Designing an antibody Fv against Salmonella enterica TolA

The surface this antibody covers on TolA, a cell envelope integrity protein from Salmonella enterica, is mainly one face of a helix, where hydrophobic side chains lie among asparagines and lysines, together with neighboring loops.

The target sequence is: MMMAGLKIFRLMPFFLFLLAGSSSAAGDEANETDIINYTKVLKITIKNTGGSVFNAYKGKSCVLKMHIARDGSLLGFSTESGTPDLCNKLSDVMHNIKKLPAPPSDAIYDKFRDTHLSFTP

The starting Fv is: VH: QVQLVQSGAEVKKPGASVKVSCKASGYNFGVSFINWMRQAPGQGLEWMGWILPGYDLITYADKFQGRVTFTLDTSISTAYMELSRLRSDDTAVYYCARSDLNYDNPHLVDIWGQGTLVTVSS VL: DVVMTQSPLSLPVTLGQPASISCRSSQSLLDSDGDTLLHWYLQKPGQSPQLLIYEVSNRFSGVPDRFSGSGSGTDFTLKISRVEAEDVGVYYCMQTLDLPFTFGQGTKLEIK

All structures here are modelled, and every effect on binding is predicted from those models rather than measured. Numbering is sequential along each chain. Binder residues carry VH or VL, and all others belong to TolA.

At the start, VH F33 rests against I44, VH Y55 against Y38, V41 and P104, and VH L101 against N37, K40 and V41. VH N102 hydrogen bonds to N37, while VL reaches K47, K58 and T120. Each round modifies the best design so far, called the incumbent.

What does VL L30V do in CDR-L1? It ranks about level with the incumbent and is not kept. Neither leucine nor the shorter valine holds a steady contact with TolA here, so trimming the side chain has little apparent consequence.

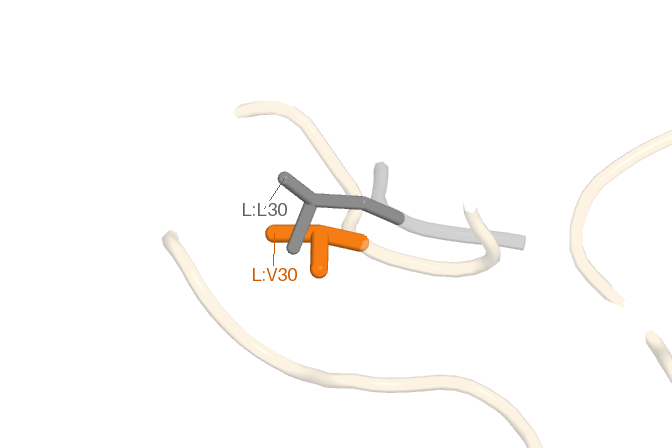
VL L30V is shown with the old side chain gray and the new one orange; target residues, blue in close-ups, are too distant to be drawn here. The close-ups each come from a single predicted structure, whose polar contacts are dashed; a bond that most other predictions lack is treated as absent in the text.

How does VH V31Q fare in CDR-H1? It scores above the incumbent and takes its place. Valine only grazes N37, whereas the longer glutamine hydrogen bonds to it, and giving that amide a polar partner probably helps. Elsewhere, VL D35 gains a salt bridge with K7 and VL D98 loses its bridge with K58.

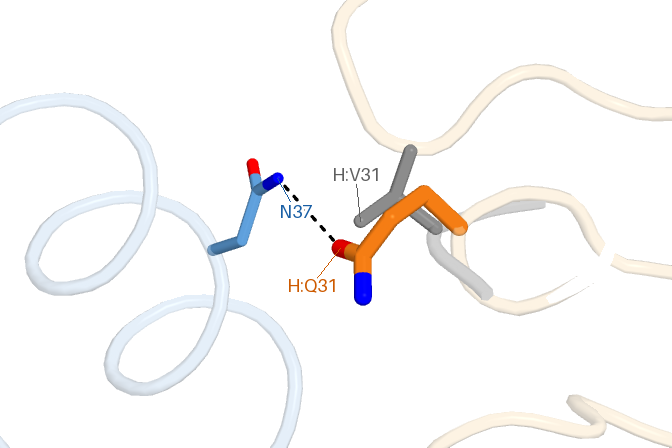
VH V31Q is shown with target N37.

Does removing a CDR-L1 charge with VL D31N matter? Predicted binding is essentially unchanged, and the incumbent stays. Aspartate and asparagine have similar shapes and neither engages the target steadily, so there is no lasting salt bridge to lose.

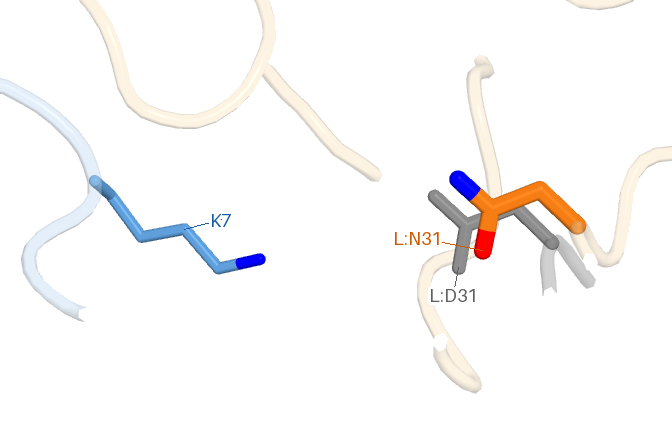
VL D31N is shown with target K7.

What follows from VH L101F in CDR-H3? The variant is expected to be a weaker binder and is dropped. Leucine fits against N37, K40 and V41 and makes a backbone hydrogen bond to K40. Phenylalanine meets V41 and P101, with the Fv bound in a different orientation. Both are hydrophobic, but the broad, rigid ring may not fit where leucine does.

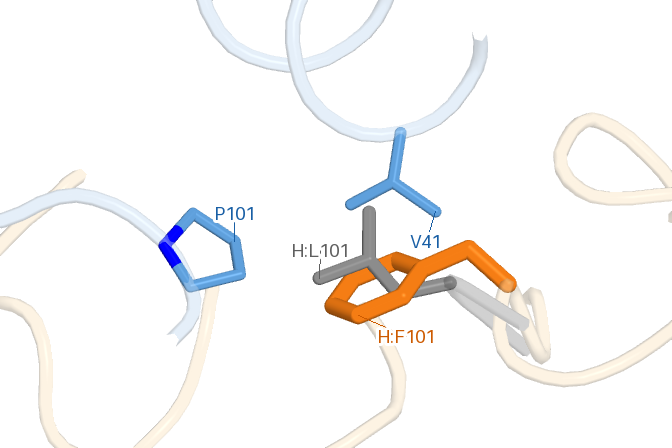
VH L101F is shown with target V41 and P101, the old binder laid onto the new pose.

And if VH F33Y adds a hydroxyl in CDR-H1? The design ranks worse, so phenylalanine remains. The original ring sits against I44, while tyrosine only brushes V41 and I44. VH L52 gains contact with V41 and VH Y55 forms a backbone-to-backbone hydrogen bond with A102, but VH L101 loses its packing against K40. A polar tip seems poorly suited to this hydrophobic patch.

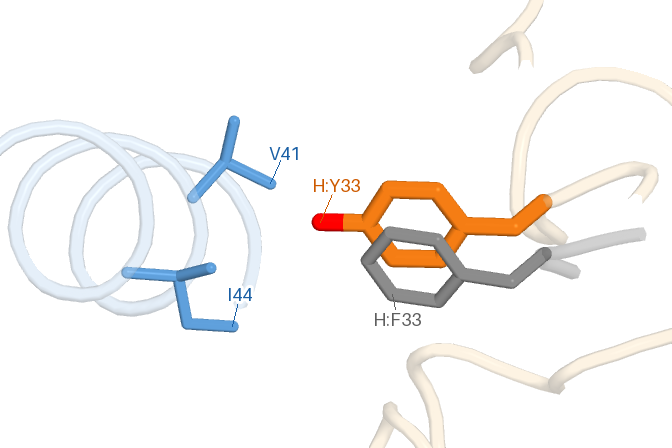
VH F33Y is shown with target V41 and I44.

What comes of VH D104Y in CDR-H3? Predicted binding is weaker, and the replacement is discarded. Aspartate touches L6 and K7 and hydrogen bonds to the K7 backbone. Tyrosine lies against T33 and N37 in another binding arrangement, perhaps because a bulky ring cannot reproduce that short polar link.

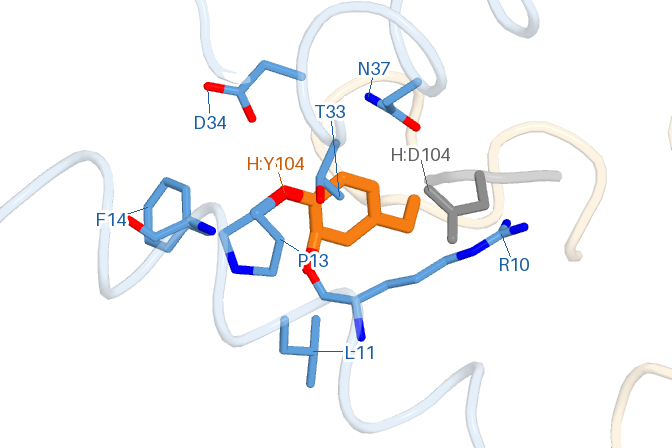
VH D104Y is shown with target R10, L11, P13, F14, T33, D34 and N37, the old binder laid onto the new pose.

How does CDR-H3 take a longer amide, VH N102Q? It scores below the incumbent and is not retained. Asparagine's hydrogen bond to N37 gives way to glancing contacts with T33, N37 and K40. VH P106 gains contact with I44, while VL D98 loses the salt bridge it makes with K47 in the incumbent. The extra methylene probably puts the amide out of position, since hydrogen bonds depend on distance and angle.

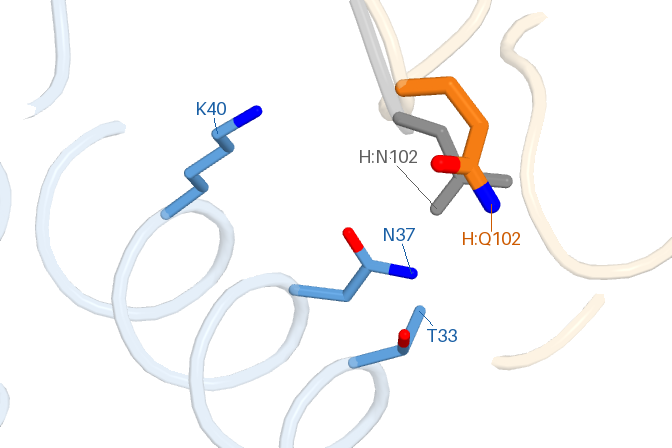
VH N102Q is shown with target T33, N37 and K40.

What happens when VH L57I in CDR-H2 joins VL S32M and VL D33E in CDR-L1 and VL S61R in CDR-L2? The combination ranks far worse and is rejected. VH residue 57 trades faint contacts with V41, I44 and T45 for packing against P101. VL M32 touches T120 and P121 but lacks serine's hydrogen bonds to T120. VL E33 gives up aspartate's contact with R10, and VL residue 61 has no steady partner in either form.

The Fv also shifts, losing the packing of VH L101 against K40 and the salt bridge from VL D35 to K7. Lost polar contacts may contribute, but no single replacement can be blamed.

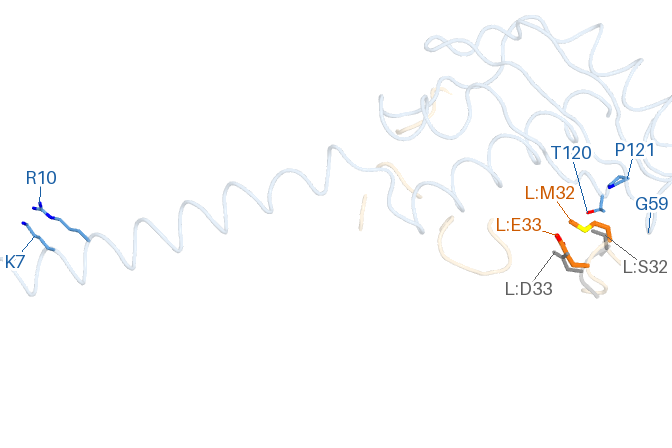
VL S32M and VL D33E are shown with target K7, R10, G59, T120 and P121.

What about VH L57P in CDR-H2, VH D100T in CDR-H3, VL L30W in CDR-L1 and VL D98I in CDR-L3 together? Predicted binding is far weaker, and the incumbent stands. Beforehand, VH L57 skims the helix, VH D100 has no steady target contact, VL L30 makes a backbone hydrogen bond to K58, and VL D98 pairs with K47. The variant cannot be placed reliably on TolA, so its contacts offer no explanation. Proline's backbone constraint and the lost charge near K47 are both possible causes.

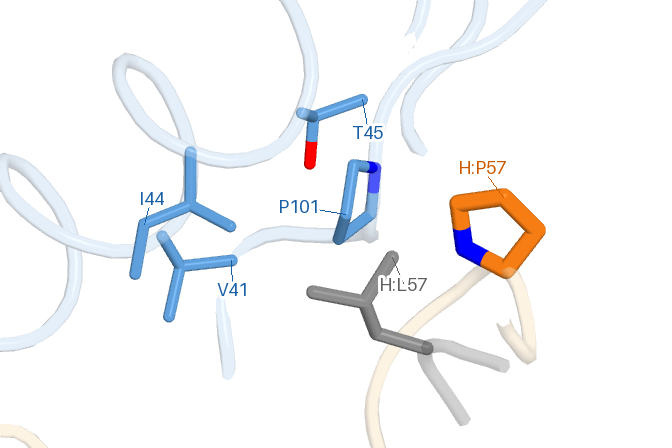
VH L57P is shown with target V41, I44, T45 and P101, the variant laid onto the earlier design's pose.

Where does VL L97E in CDR-L3 leave the design? It is expected to be a stronger binder and becomes the incumbent. Leucine offers only a backbone hydrogen bond to K47. Glutamate keeps that bond and adds salt bridges with K47 and K58. The bridges from VL D35 to K7 and from VL D98 to K47 disappear, which suggests that a carboxylate placed between these lysines more than compensates.

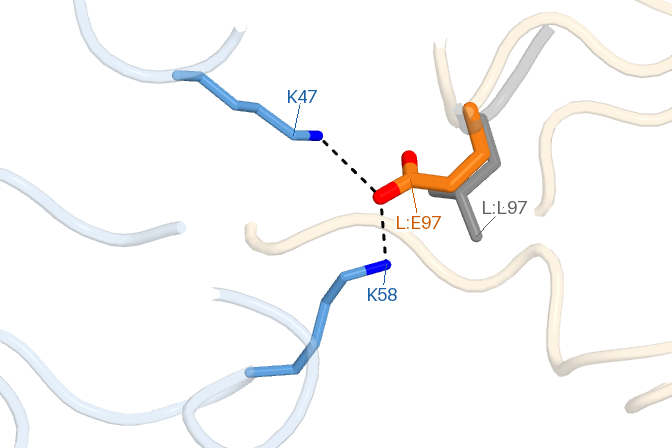
VL L97E is shown with target K47 and K58.

How does a round fare that combines VH S99A and VH Y103R in CDR-H3, VL D33E in CDR-L1 and VL D98E in CDR-L3? It ranks better, and all four replacements carry forward. VL E98 hydrogen bonds to N55, which the shorter aspartate scarcely reaches. VH R103 keeps the backbone hydrogen bond to K40 but drops tyrosine's contact with M2. VH residue 99 and VL residue 33 have no steady target contacts before or after. The bond to N55 is a plausible contributor, but the Fv also moves and no replacement is tested alone.

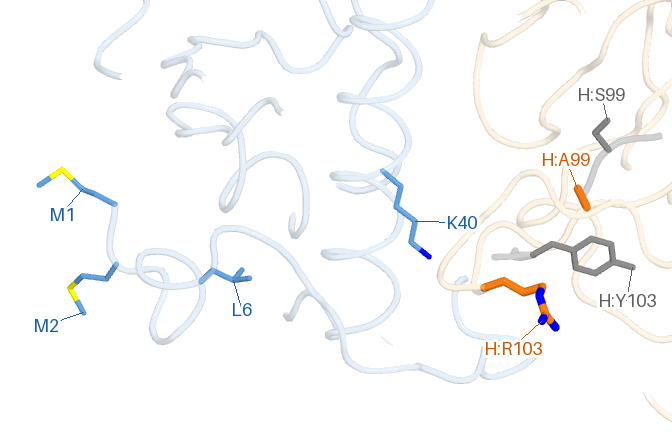
VH Y103R and VH S99A are shown with target M1, M2, L6 and K40.

What does a smaller side chain do in CDR-H3, with VH N102S? It scores about the same, and asparagine stays. Serine preserves both the hydrogen bond to N37 and the backbone bond to K40. Its short hydroxyl side chain apparently does the job that the longer glutamine does not.

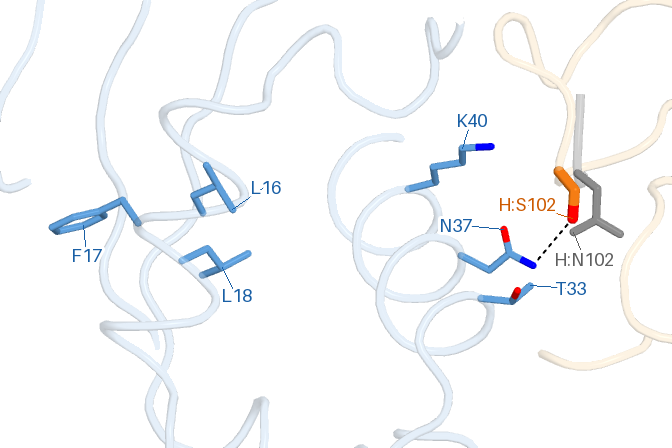
VH N102S is shown with target L16, F17, L18, T33, N37 and K40.

How does VH L57P behave alone in CDR-H2? It scores far below the incumbent and is set aside. Leucine lightly touches V41, I44 and T45, whereas proline meets T49 in a shifted complex. VH W50 moves from I44 to N48, and VH Y55 picks up K99 and L100. VH F33 also leaves I44, and VH Q31 loses its bond to N37. Proline restricts the backbone and lacks an amide hydrogen, so it may reshape the loop and disturb contacts well beyond its own.

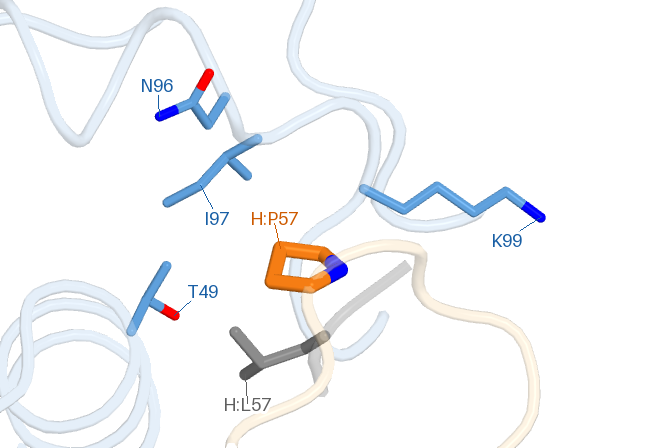
VH L57P is shown with target T49, N96, I97 and K99, the old binder laid onto the new pose.

What about VH D56W, next door in the same loop? Predicted binding hardly changes, so aspartate is retained. Neither residue makes a persistent contact with TolA, which probably explains why so large a change in size and charge is tolerated.

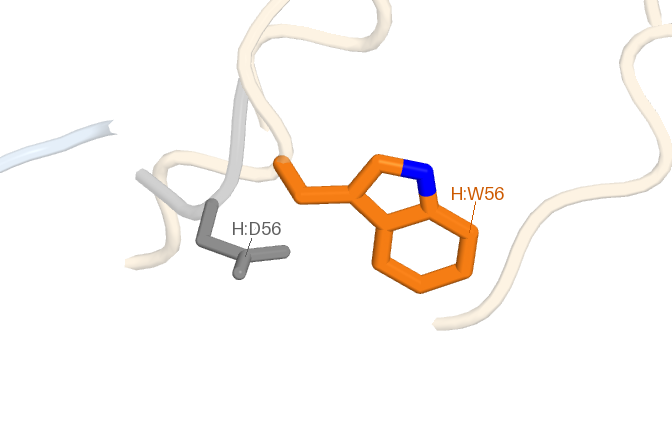
VH D56W is shown with no target residue near enough to draw.

Does VL L99M in CDR-L3 change the ranking? The variant comes out about even and is not adopted. Both hydrophobic side chains lie against N48. Elsewhere, VH L57 gains contact with P101, and hydrogen bonds form from VH T59 to N48 and from VL S32 to T120, while VH F33 loses I44. These changes may offset one another.

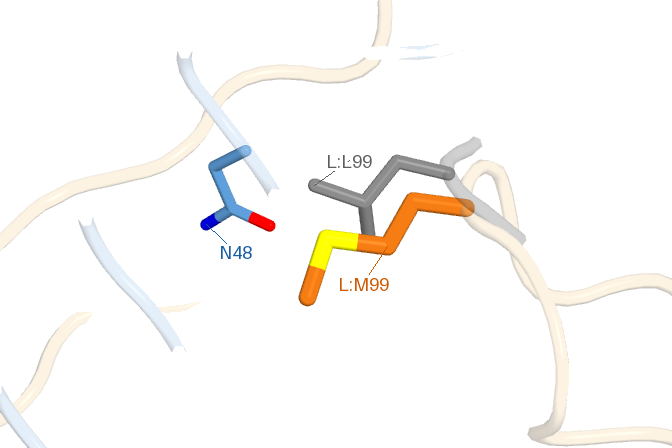
VL L99M is shown with target N48.

What is the effect of VH N102M in CDR-H3? The design is expected to be a far weaker binder, and the incumbent remains. The hydrogen bond to N37 and the backbone bond to K40 vanish, and methionine lies against P104 with the Fv docked differently. Together with the glutamine and serine results, this suggests that the position needs a side chain that is both short and polar.

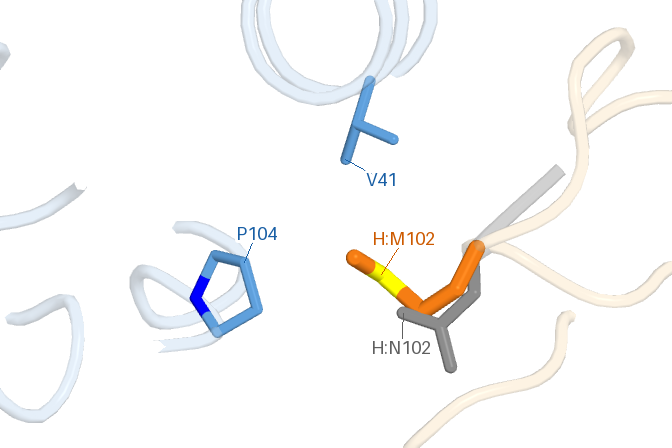
VH N102M is shown with target V41 and P104, the old binder laid onto the new pose.

How does VL S32Q fare in CDR-L1? It ranks alongside the incumbent, which keeps its serine. Glutamine still touches T120 but loses the hydrogen bond to its backbone, so that bond appears to contribute little in this design.

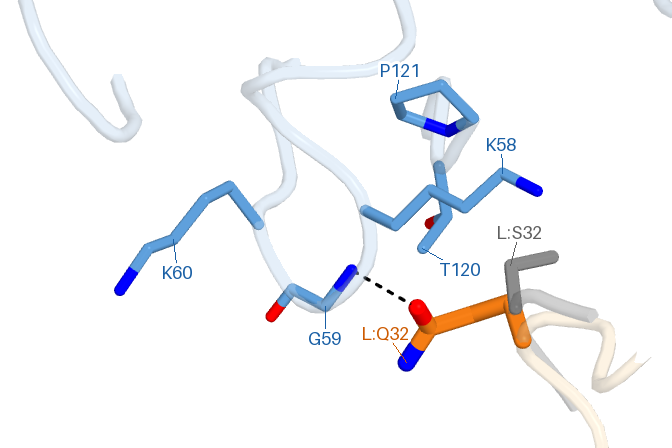
VL S32Q is shown with target K58, G59, K60, T120 and P121.

The best design overall carries VH V31Q, VH S99A, VH Y103R, VL D33E, VL L97E and VL D98E. It ranks far better than the start, and its interface is predicted with confidence.

Its sequence is: VH: QVQLVQSGAEVKKPGASVKVSCKASGYNFGQSFINWMRQAPGQGLEWMGWILPGYDLITYADKFQGRVTFTLDTSISTAYMELSRLRSDDTAVYYCARADLNRDNPHLVDIWGQGTLVTVSS VL: DVVMTQSPLSLPVTLGQPASISCRSSQSLLDSEGDTLLHWYLQKPGQSPQLLIYEVSNRFSGVPDRFSGSGSGTDFTLKISRVEAEDVGVYYCMQTEELPFTFGQGTKLEIK

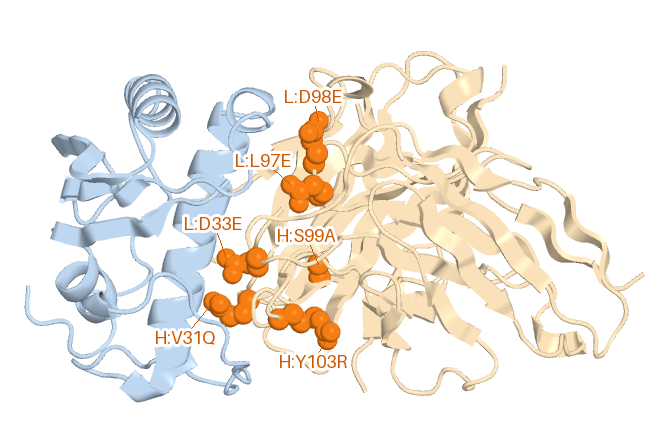
The whole final complex is shown with TolA pale blue, the Fv pale orange and the side chains that differ from the start as orange spheres.

What, then, does TolA want from a binder? The predictions favor a closely fitted, largely hydrophobic center, with VH F33, VH W50 and VH H107 against I44, VH Y55 over Y38, V41 and P104, and leucine at VH 101 beside N37, K40 and V41. Around it they favor polar side chains of suitable reach: glutamine at VH 31 and a short asparagine or serine at VH 102, both bonding to N37, while CDR-H3 holds K40 through backbone hydrogen bonds. On VL, they favor glutamate at 97 to pair with K47 and K58. VL E98 reaches N55, though its benefit is seen only in combination.

The predictions disfavor proline at VH 57, long side chains at VH 102, phenylalanine at VH 101 and tyrosine at VH 33 or VH 104. Single replacements at positions without steady target contacts, such as VH 56 and VL 31, leave predicted binding about where it is.